Side-chain substitutions in a nanobody against a stress-response A/B barrel protein

The surface that this nanobody covered was mostly helical, with hydrophobic side chains lying among charged ones and a little strand alongside. It belonged to a stress-response A/B barrel domain-containing protein from Actinomycetota. Nobody measured binding here: every structure and every effect came from computational prediction.

Here is the target: MLNHVVLMKFSDPGDAPVARDLLEGLKDRIGQIRELTVGLDTTGSALSYDLCLVTVHESADDLRGYQDHPAHLEVAGWIRPRLAARAVVDHES

And here is the starting nanobody: QLQLVESGGGLVQAGGSMRLSCAASRNLFGFLMGWHRQAPGKQRELVAKIGSRSTDYADSVKGRFTISRDNTKNTVYLQMNSLKVEDTAVYYCAARDLLTGENYWGQGTQVTVSS

Here is the predicted structure of the unmutated complex.
């Protein structure tokens, strides 16, 4: 299983809960997602990001299909201009 | 354009139950859905709202009302239990498109709770 882990920091932290709702809506729209979880940071330290997205896929092809899906493109289009920082780790489990 | 049509209102005795439905004209992906109500002589107030997973309720209805959504049917529900005369109002379905910020309203359905 391929785990796609994305950390997001928003220019306006109030956008993180909206991003969470939008991202959570993708699970039922995109068949290439095996699992999807979104967490909001609760500690707020100097090194903290605001949001953690984890998606689980059966393969790298499924991850690409997810990222290219029209619903993902719409949500990413809303999120991207609102980000101050983004980090990604893709790992097998 | 999103159209919202409420149904399920009517007359019910205090202590009774009623379920409202809100049918949307398209899929609800990216929408924050909700129910508002307006009693005679009062301002419209939020009753409940539902995002993809989160719900929130007015204090006056917590524990008695449950909002839910069925995205495969493009429908939002409000289950109202232990109804009180004070719940008498016109109930409106509302939607906010989180991607655009646009708001949409249904025409409302009357709920009348008799003692």
């Amino acid at each position: 299983m391929l785990n796609h882990v994305v950390l997001m920091k928003f220019s306006d932290p109030g956008d993180a809960p909206v991003a969470r709702d939008l991202l959570e809506g993708l699970k039922d729209r995109i068949g290439q997602i095996r699992e999807l979880t979104v967490g909001l940071d609760t500690t707020g330290s100097a090194l903290s990001y605001d949001l953690c997205l984890v998606t689980v896929h059966e393969s790298a092809d499924d991850l690409r299909g997810y990222q290219d899906h029209p619903a993902h493109l719409e949500v990413a289009g809303w999120i991207r201009p609102r980000l101050a920082a983004r980090a990604v780790v893709d790992h097998e489990s | 354009q999103l159209q919202l049509v409420e149904s399920g209102g009517g007359l019910v005795q205090a202590g009774g139950s009623m379920r409202l439905s809100c049918a949307a004209s398209r899929n609800l992906f990216g929408f924050l859905m909700g129910w508002h109500r307006q009693a005679p002589g009062k301002q419209r107030e939020l009753v409940a709202k539902i995002g993809s997973r989160s719900t929130d309720y007015a204090d006056s209805v917590k524990g008695r009302f449950t909002i839910s959504r069925d995205n495969t049917k493009n429908t939002v529900y409000l289950q109202m239990n232990s109804l009180k005369v004070e719940d008498t109002a016109v109930y409106y379905c509302a939607a906010r498109d989180l991607l655009t910020g646009e708001n949409y309203w249904g025409q409302g359905t009357q709920v009348t709770v008799s003692s």

Residues are numbered sequentially along each chain, with no antibody numbering scheme. At the start, all three binding loops reached the target. In CDR1, Phe29 lay against target Gly25, Leu26, Arg29, Ala71 and Val75. In CDR2, Ser52 hydrogen-bonded to target Asp21 and Gly25, and both it and Arg53 rested on target Glu24. In CDR3, Leu98 met target Val18, Asp21 and Leu22, while Leu99 met target Leu22 and Trp78.

Each variant was made from the best design so far, which I will call the template, and compared with it. All substitutions were in the binder.

1. The first substitution was Phe29Gly, and the predicted hold on the target became far looser. The ring had spanned two helical stretches of the target, with Gly25, Leu26 and Arg29 on one side and Ala71 and Val75 on the other. Glycine presumably left that space empty, and the binder could no longer be placed reliably.

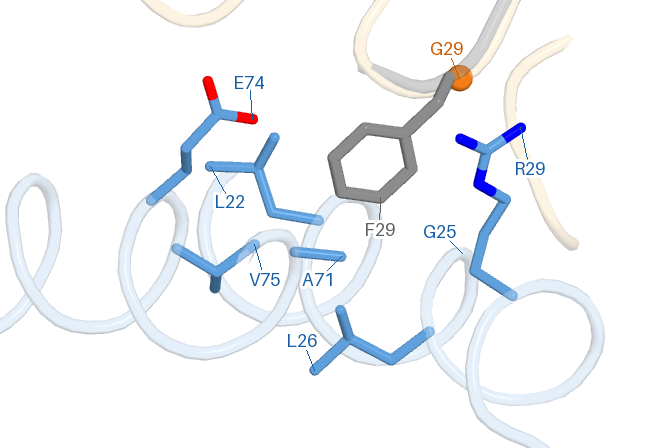
Phe29Gly is laid onto the template's pose, with the old side chain gray, the new residue orange, and target Leu22, Gly25, Leu26, Arg29, Ala71, Glu74 and Val75 blue. Throughout, dashed lines are the polar contacts of just the one model drawn; the description keeps to bonds found in a majority of the models.

2. For predicted binding, Phe29Leu was very harmful. Leucine kept the position hydrophobic, yet no dependable binding arrangement emerged. I would infer that a shorter, branched side chain could not cover the stretch from target Leu26 to Val75 as the flat ring had.

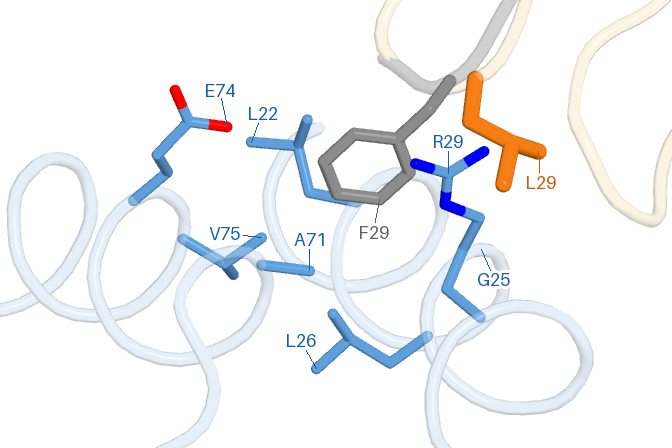
Phe29Leu is overlaid on the template's pose near target Gly25, Leu26, Arg29, Ala71 and Val75.

3. The expected effect of Gly30Met on affinity was strongly detrimental. The glycine had only grazed target Leu22, and with methionine the binder's position became uncertain. A long side chain may have crowded the interface or reshaped CDR1 right beside Phe29.

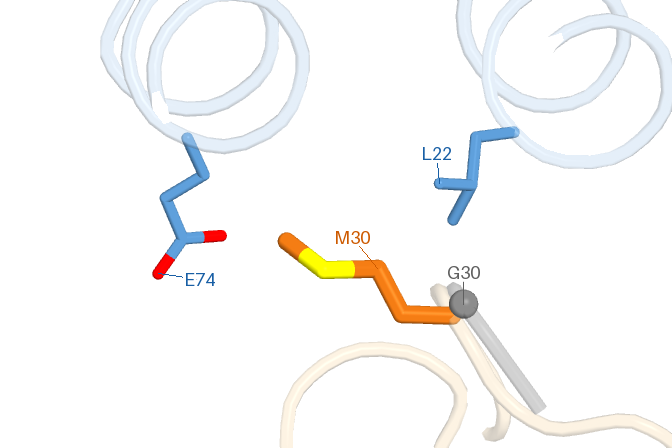
Gly30Met is superimposed on the template's pose beside target Leu22 and Glu74.

4. When Ser52Asn and Leu99Ser went into the template together, modelled binding was greatly weakened. One replaced the small residue bonded to target Asp21 and Gly25, and the other removed hydrophobic cover from target Leu22 and Trp78. The complex was poorly defined, and either substitution could have been responsible.

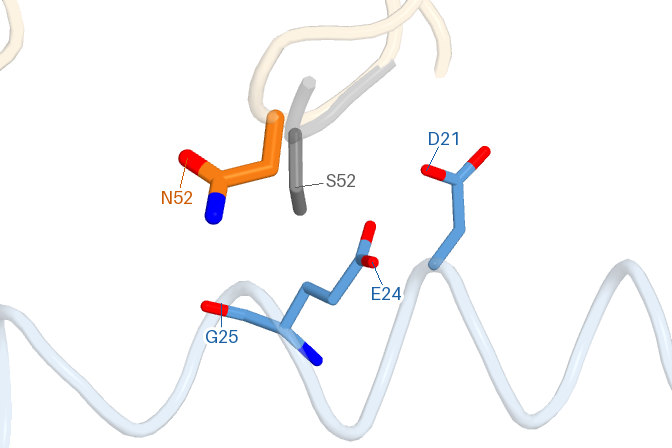
Ser52Asn is laid onto the template's pose by target Asp21, Glu24 and Gly25.

5. Phe29Arg left the binder's computed hold far looser than the template's. A flexible, positively charged side chain replaced the ring that had touched target Leu26, Val75 and Arg29. Burying that charge near another arginine was probably costly, though the model offered no trustworthy geometry to confirm it.

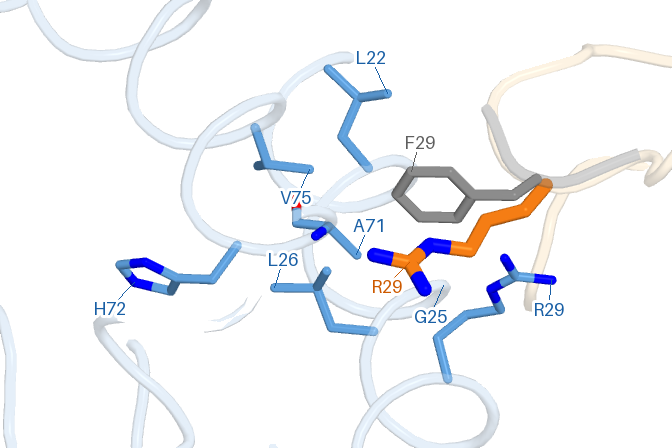
Phe29Arg is overlaid on the template's pose among target Leu26, Arg29, Ala71, His72 and Val75.

6. Next came Phe29His with Arg53Ser, and the predicted hold was looser. Histidine offered a smaller, more polar ring to the patch around target Leu26 and Val75, while serine replaced the arginine lying on target Glu24. The new contacts were uncertain, and I cannot divide the loss between the two.

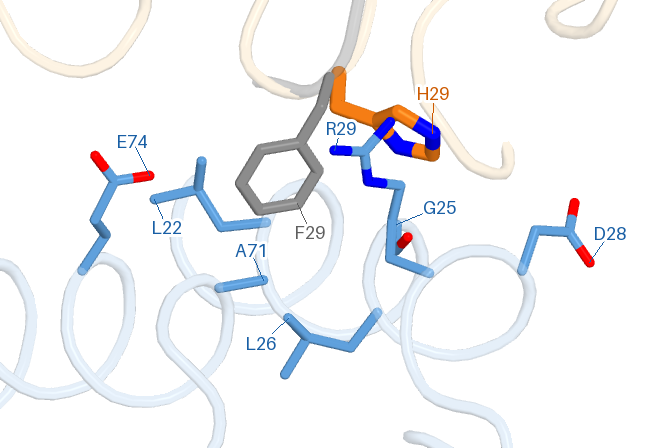
Phe29His is superimposed on the template's pose near target Gly25, Leu26, Asp28, Arg29 and Ala71.

7. For modelled binding, Ser54Gly was very harmful. The serine had made only glancing contact with target Asp21, so the contacts did not explain a loss this large. Perhaps glycine made CDR2 too flexible, or the hydroxyl mattered near that carboxylate; the variant had no reliable placement to tell us.

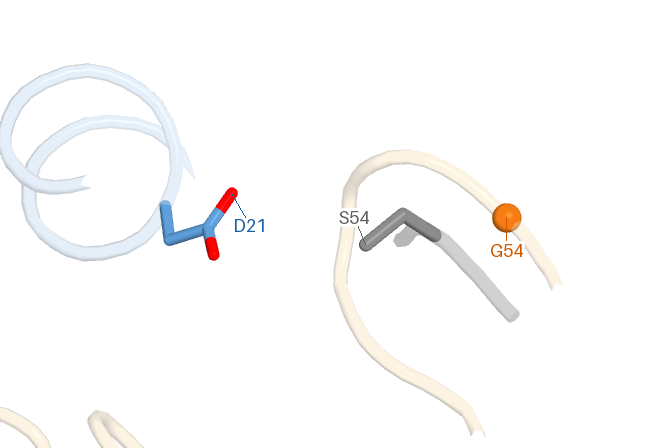
Ser54Gly is shown beside target Asp21.

8. The expected effect of Leu99Tyr on affinity was detrimental. Leucine had rested against target Leu22 and Trp78, and with tyrosine the docking became uncertain. One possible reason was the cost of bringing a polar hydroxyl into a largely hydrophobic patch.

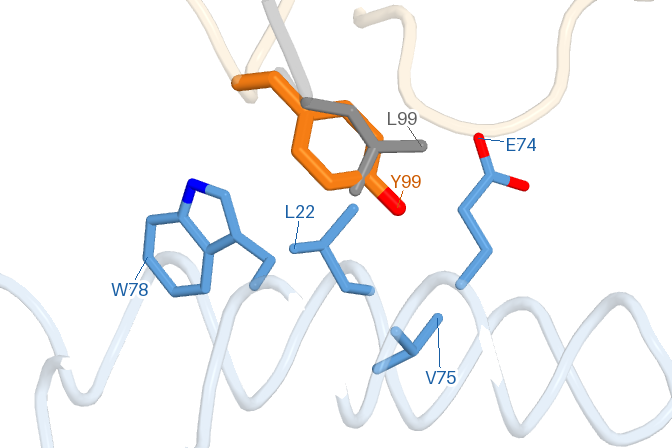
Leu99Tyr is shown with target Leu22, Glu74, Val75 and Trp78.

9. When Gly51Asn was introduced, predicted binding was sharply weakened. Glycine had just brushed target Asp21, and the variant found no well-defined position on the target. Asparagine's amide may have been too bulky or too polar for that spot.

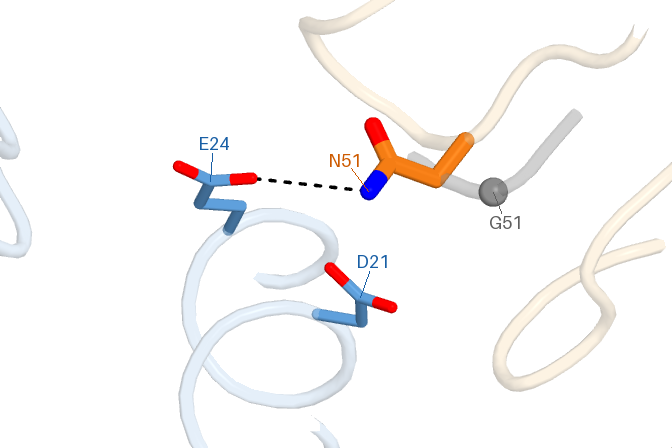
Gly51Asn appears with target Asp21 and Glu24.

10. Arg53Gly left the computed hold about as it was. Arginine had lain against target Glu24, whereas glycine only skimmed Glu24 and Asp21. Despite the attractive pairing of charges, the long side chain apparently contributed little on balance. The template kept Arg53.

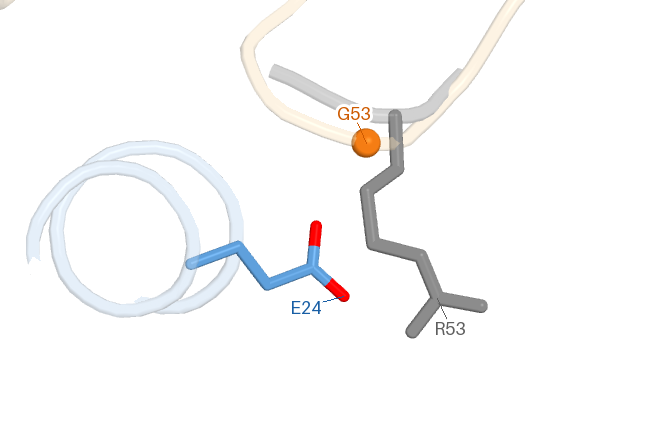
Arg53Gly is shown next to target Glu24.

11. The next variant combined Asn27Leu and Arg53Asn, and its predicted hold was far looser. Asn27 had lightly touched target Arg29, Arg53 had rested on target Glu24, and neither replacement could be located with confidence. Since glycine had been tolerated at 53, losing arginine seemed an insufficient explanation. The fault could have lain with the new leucine, the new asparagine or both.

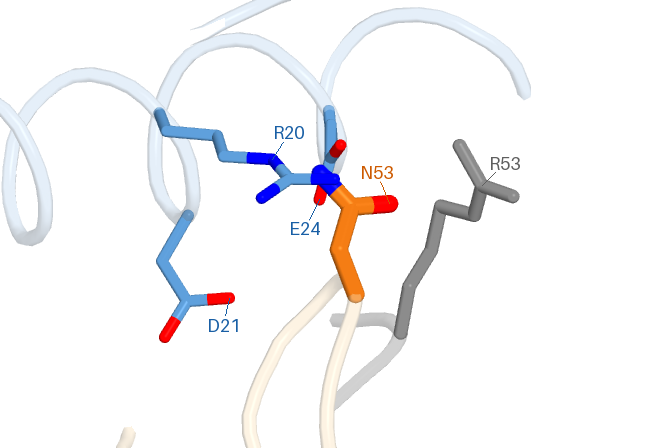
Arg53Asn is laid onto the template's pose near target Arg20, Asp21 and Glu24.

12. For computed binding, Phe29Ser was very harmful. A small polar side chain probably could not replace the ring's broad contact with target Gly25, Leu26, Arg29, Ala71 and Val75. The model again failed to settle on a convincing complex.

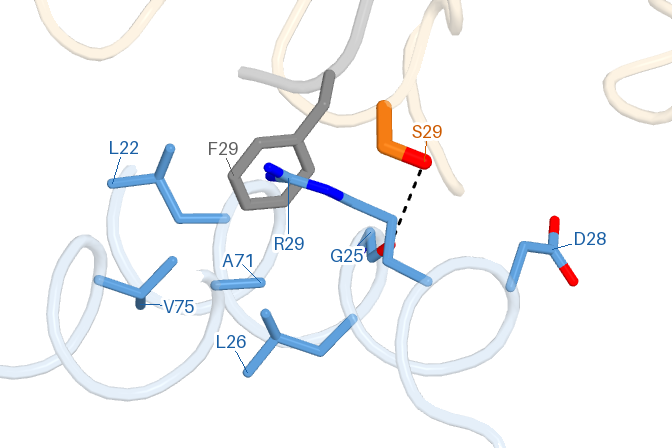
Phe29Ser appears among target Gly25, Leu26, Arg29, Ala71 and Val75.

13. The expected effect of Ser52Lys on affinity was strongly detrimental. Serine had sat close enough to hydrogen-bond to the backbone of target Asp21 and Gly25. Lysine might seem a natural partner for the acidic Asp21 and Glu24, but it was probably too long for so close an approach, and no reliable arrangement emerged.

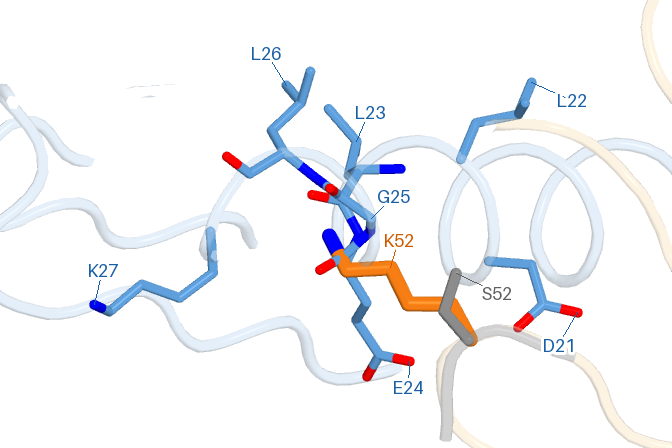
Ser52Lys is overlaid on the template's pose beside target Asp21, Glu24, Gly25 and Lys27.

14. When Leu99Phe was introduced, predicted binding was greatly improved. Phenylalanine kept the contacts with target Leu22 and Trp78, reached Glu74 and Val75 as well, and hydrogen-bonded through its backbone to Trp78. Elsewhere, binder Ser52 lost its backbone hydrogen bond to target Asp21. The larger ring seemed to fill the hydrophobic patch more fully, and the contrast with Leu99Tyr pointed to the hydroxyl as tyrosine's problem. This variant became the template.

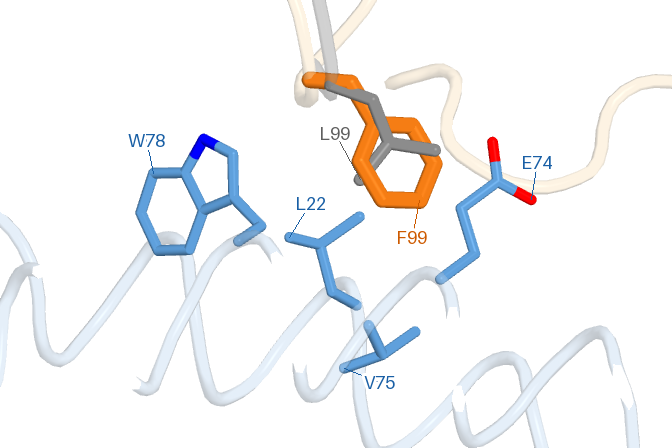
Leu99Phe is shown with target Leu22, Glu74, Val75 and Trp78.

15. Phe31Leu and Ser52Ala together left the modelled hold tighter. Position 31 made no persistent target contact before or after. Alanine at 52 stayed against target Glu24 but gave up serine's hydrogen bond to the backbone of target Gly25, suggesting that smallness mattered more there than the hydroxyl. The contacts did not explain the gain, and neither substitution could take the credit alone. Both were carried forward.

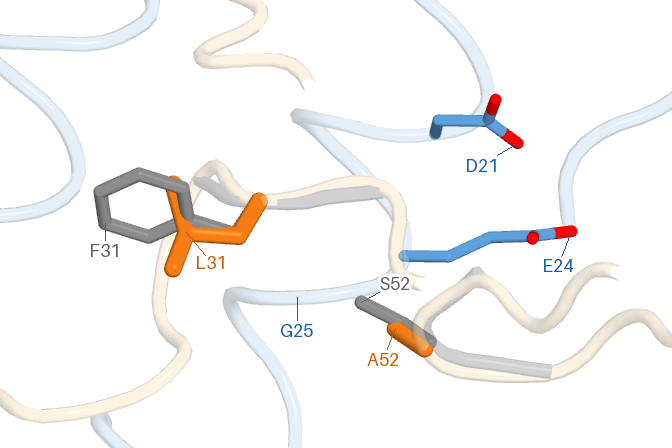
Ser52Ala and Phe31Leu appear with target Asp21, Glu24 and Gly25.

16. Then came Gly51Ala, and the predicted hold was tighter. Glycine had no lasting target contact in this template, whereas alanine settled against target Asp21. Binder Ser54 gained a hydrogen bond to that same aspartate, while binder Leu98 lost contact with it. A methyl group may have filled a small gap and steadied CDR2 where asparagine had been too much. Ala51 joined the template.

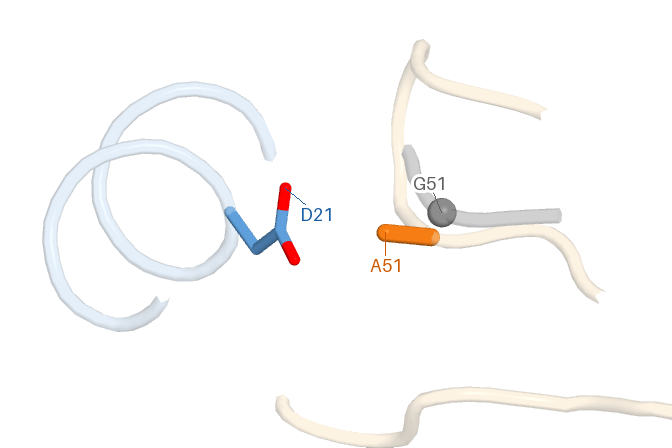
Gly51Ala is shown beside target Asp21.

17. For predicted binding, Phe29Val with Phe99Tyr was very harmful. Valine retained only target Arg29, losing Gly25, Leu26, Ala71 and Val75. Tyrosine kept most of Phe99's contacts and added a hydrogen bond to target Glu74, but lost Val75. Elsewhere, binder Ser54 switched its hydrogen bond from target Asp21 to Glu24, binder Ala52 left Glu24, and binder Leu98 regained Asp21. The binder's framework residue Asn71 also lost a hydrogen bond to target Asp28. Earlier variants cast suspicion on both substitutions, and neither was kept.

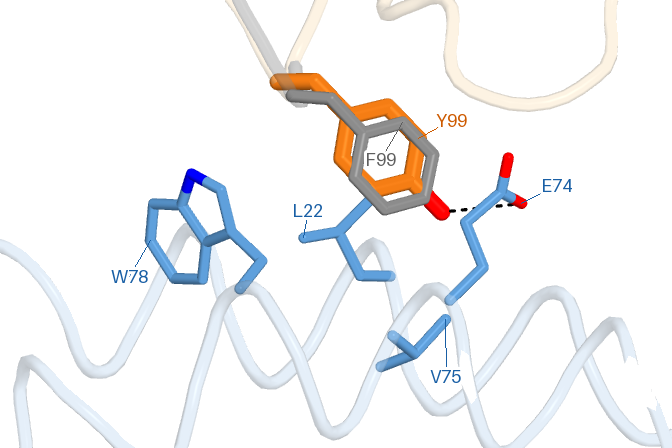
Phe99Tyr is shown with target Leu22, Glu74, Val75 and Trp78.

The best design overall was therefore variant 16, carrying Phe31Leu, Gly51Ala, Ser52Ala and Leu99Phe. It was predicted to bind far better than the starting nanobody, and its interface was modelled with confidence.

Here is its sequence: QLQLVESGGGLVQAGGSMRLSCAASRNLFGLLMGWHRQAPGKQRELVAKIAARSTDYADSVKGRFTISRDNTKNTVYLQMNSLKVEDTAVYYCAARDLFTGENYWGQGTQVTVSS

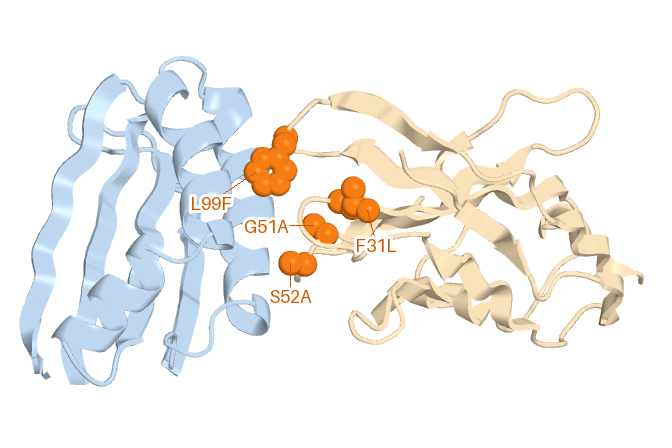
The whole final complex is shown with the target pale blue, the binder pale orange, and the side chains that differ from the start as orange spheres.

So what did this target want from a binder? Above all, the predictions favored two phenylalanines. Binder Phe29 bridged the helical surface from target Gly25, Leu26 and Arg29 to Ala71 and Val75, and binder Phe99 covered target Leu22, Glu74, Val75 and Trp78. Binder Leu98 extended the hydrophobic contact over target Val18 and Leu22, although it was never varied.

Facing target Asp21 and Glu24, the predictions favored small side chains in CDR2: alanine at 51, alanine or serine at 52, and serine at 54, hydrogen-bonded to the aspartate. Binder Arg53 touched target Glu24 and bonded to the backbone of target Leu36 in the final model, though glycine had done about as well in the starting design. The bond from binder Asn71 to target Asp28 was never tested directly.

As for what to avoid, the predictions argued against smaller or more polar residues at binder position 29, tyrosine at 99 and glycine at 54. They also disfavored extra bulk where the loops ran close to the target, as with methionine at 30, asparagine at 51 and lysine at 52.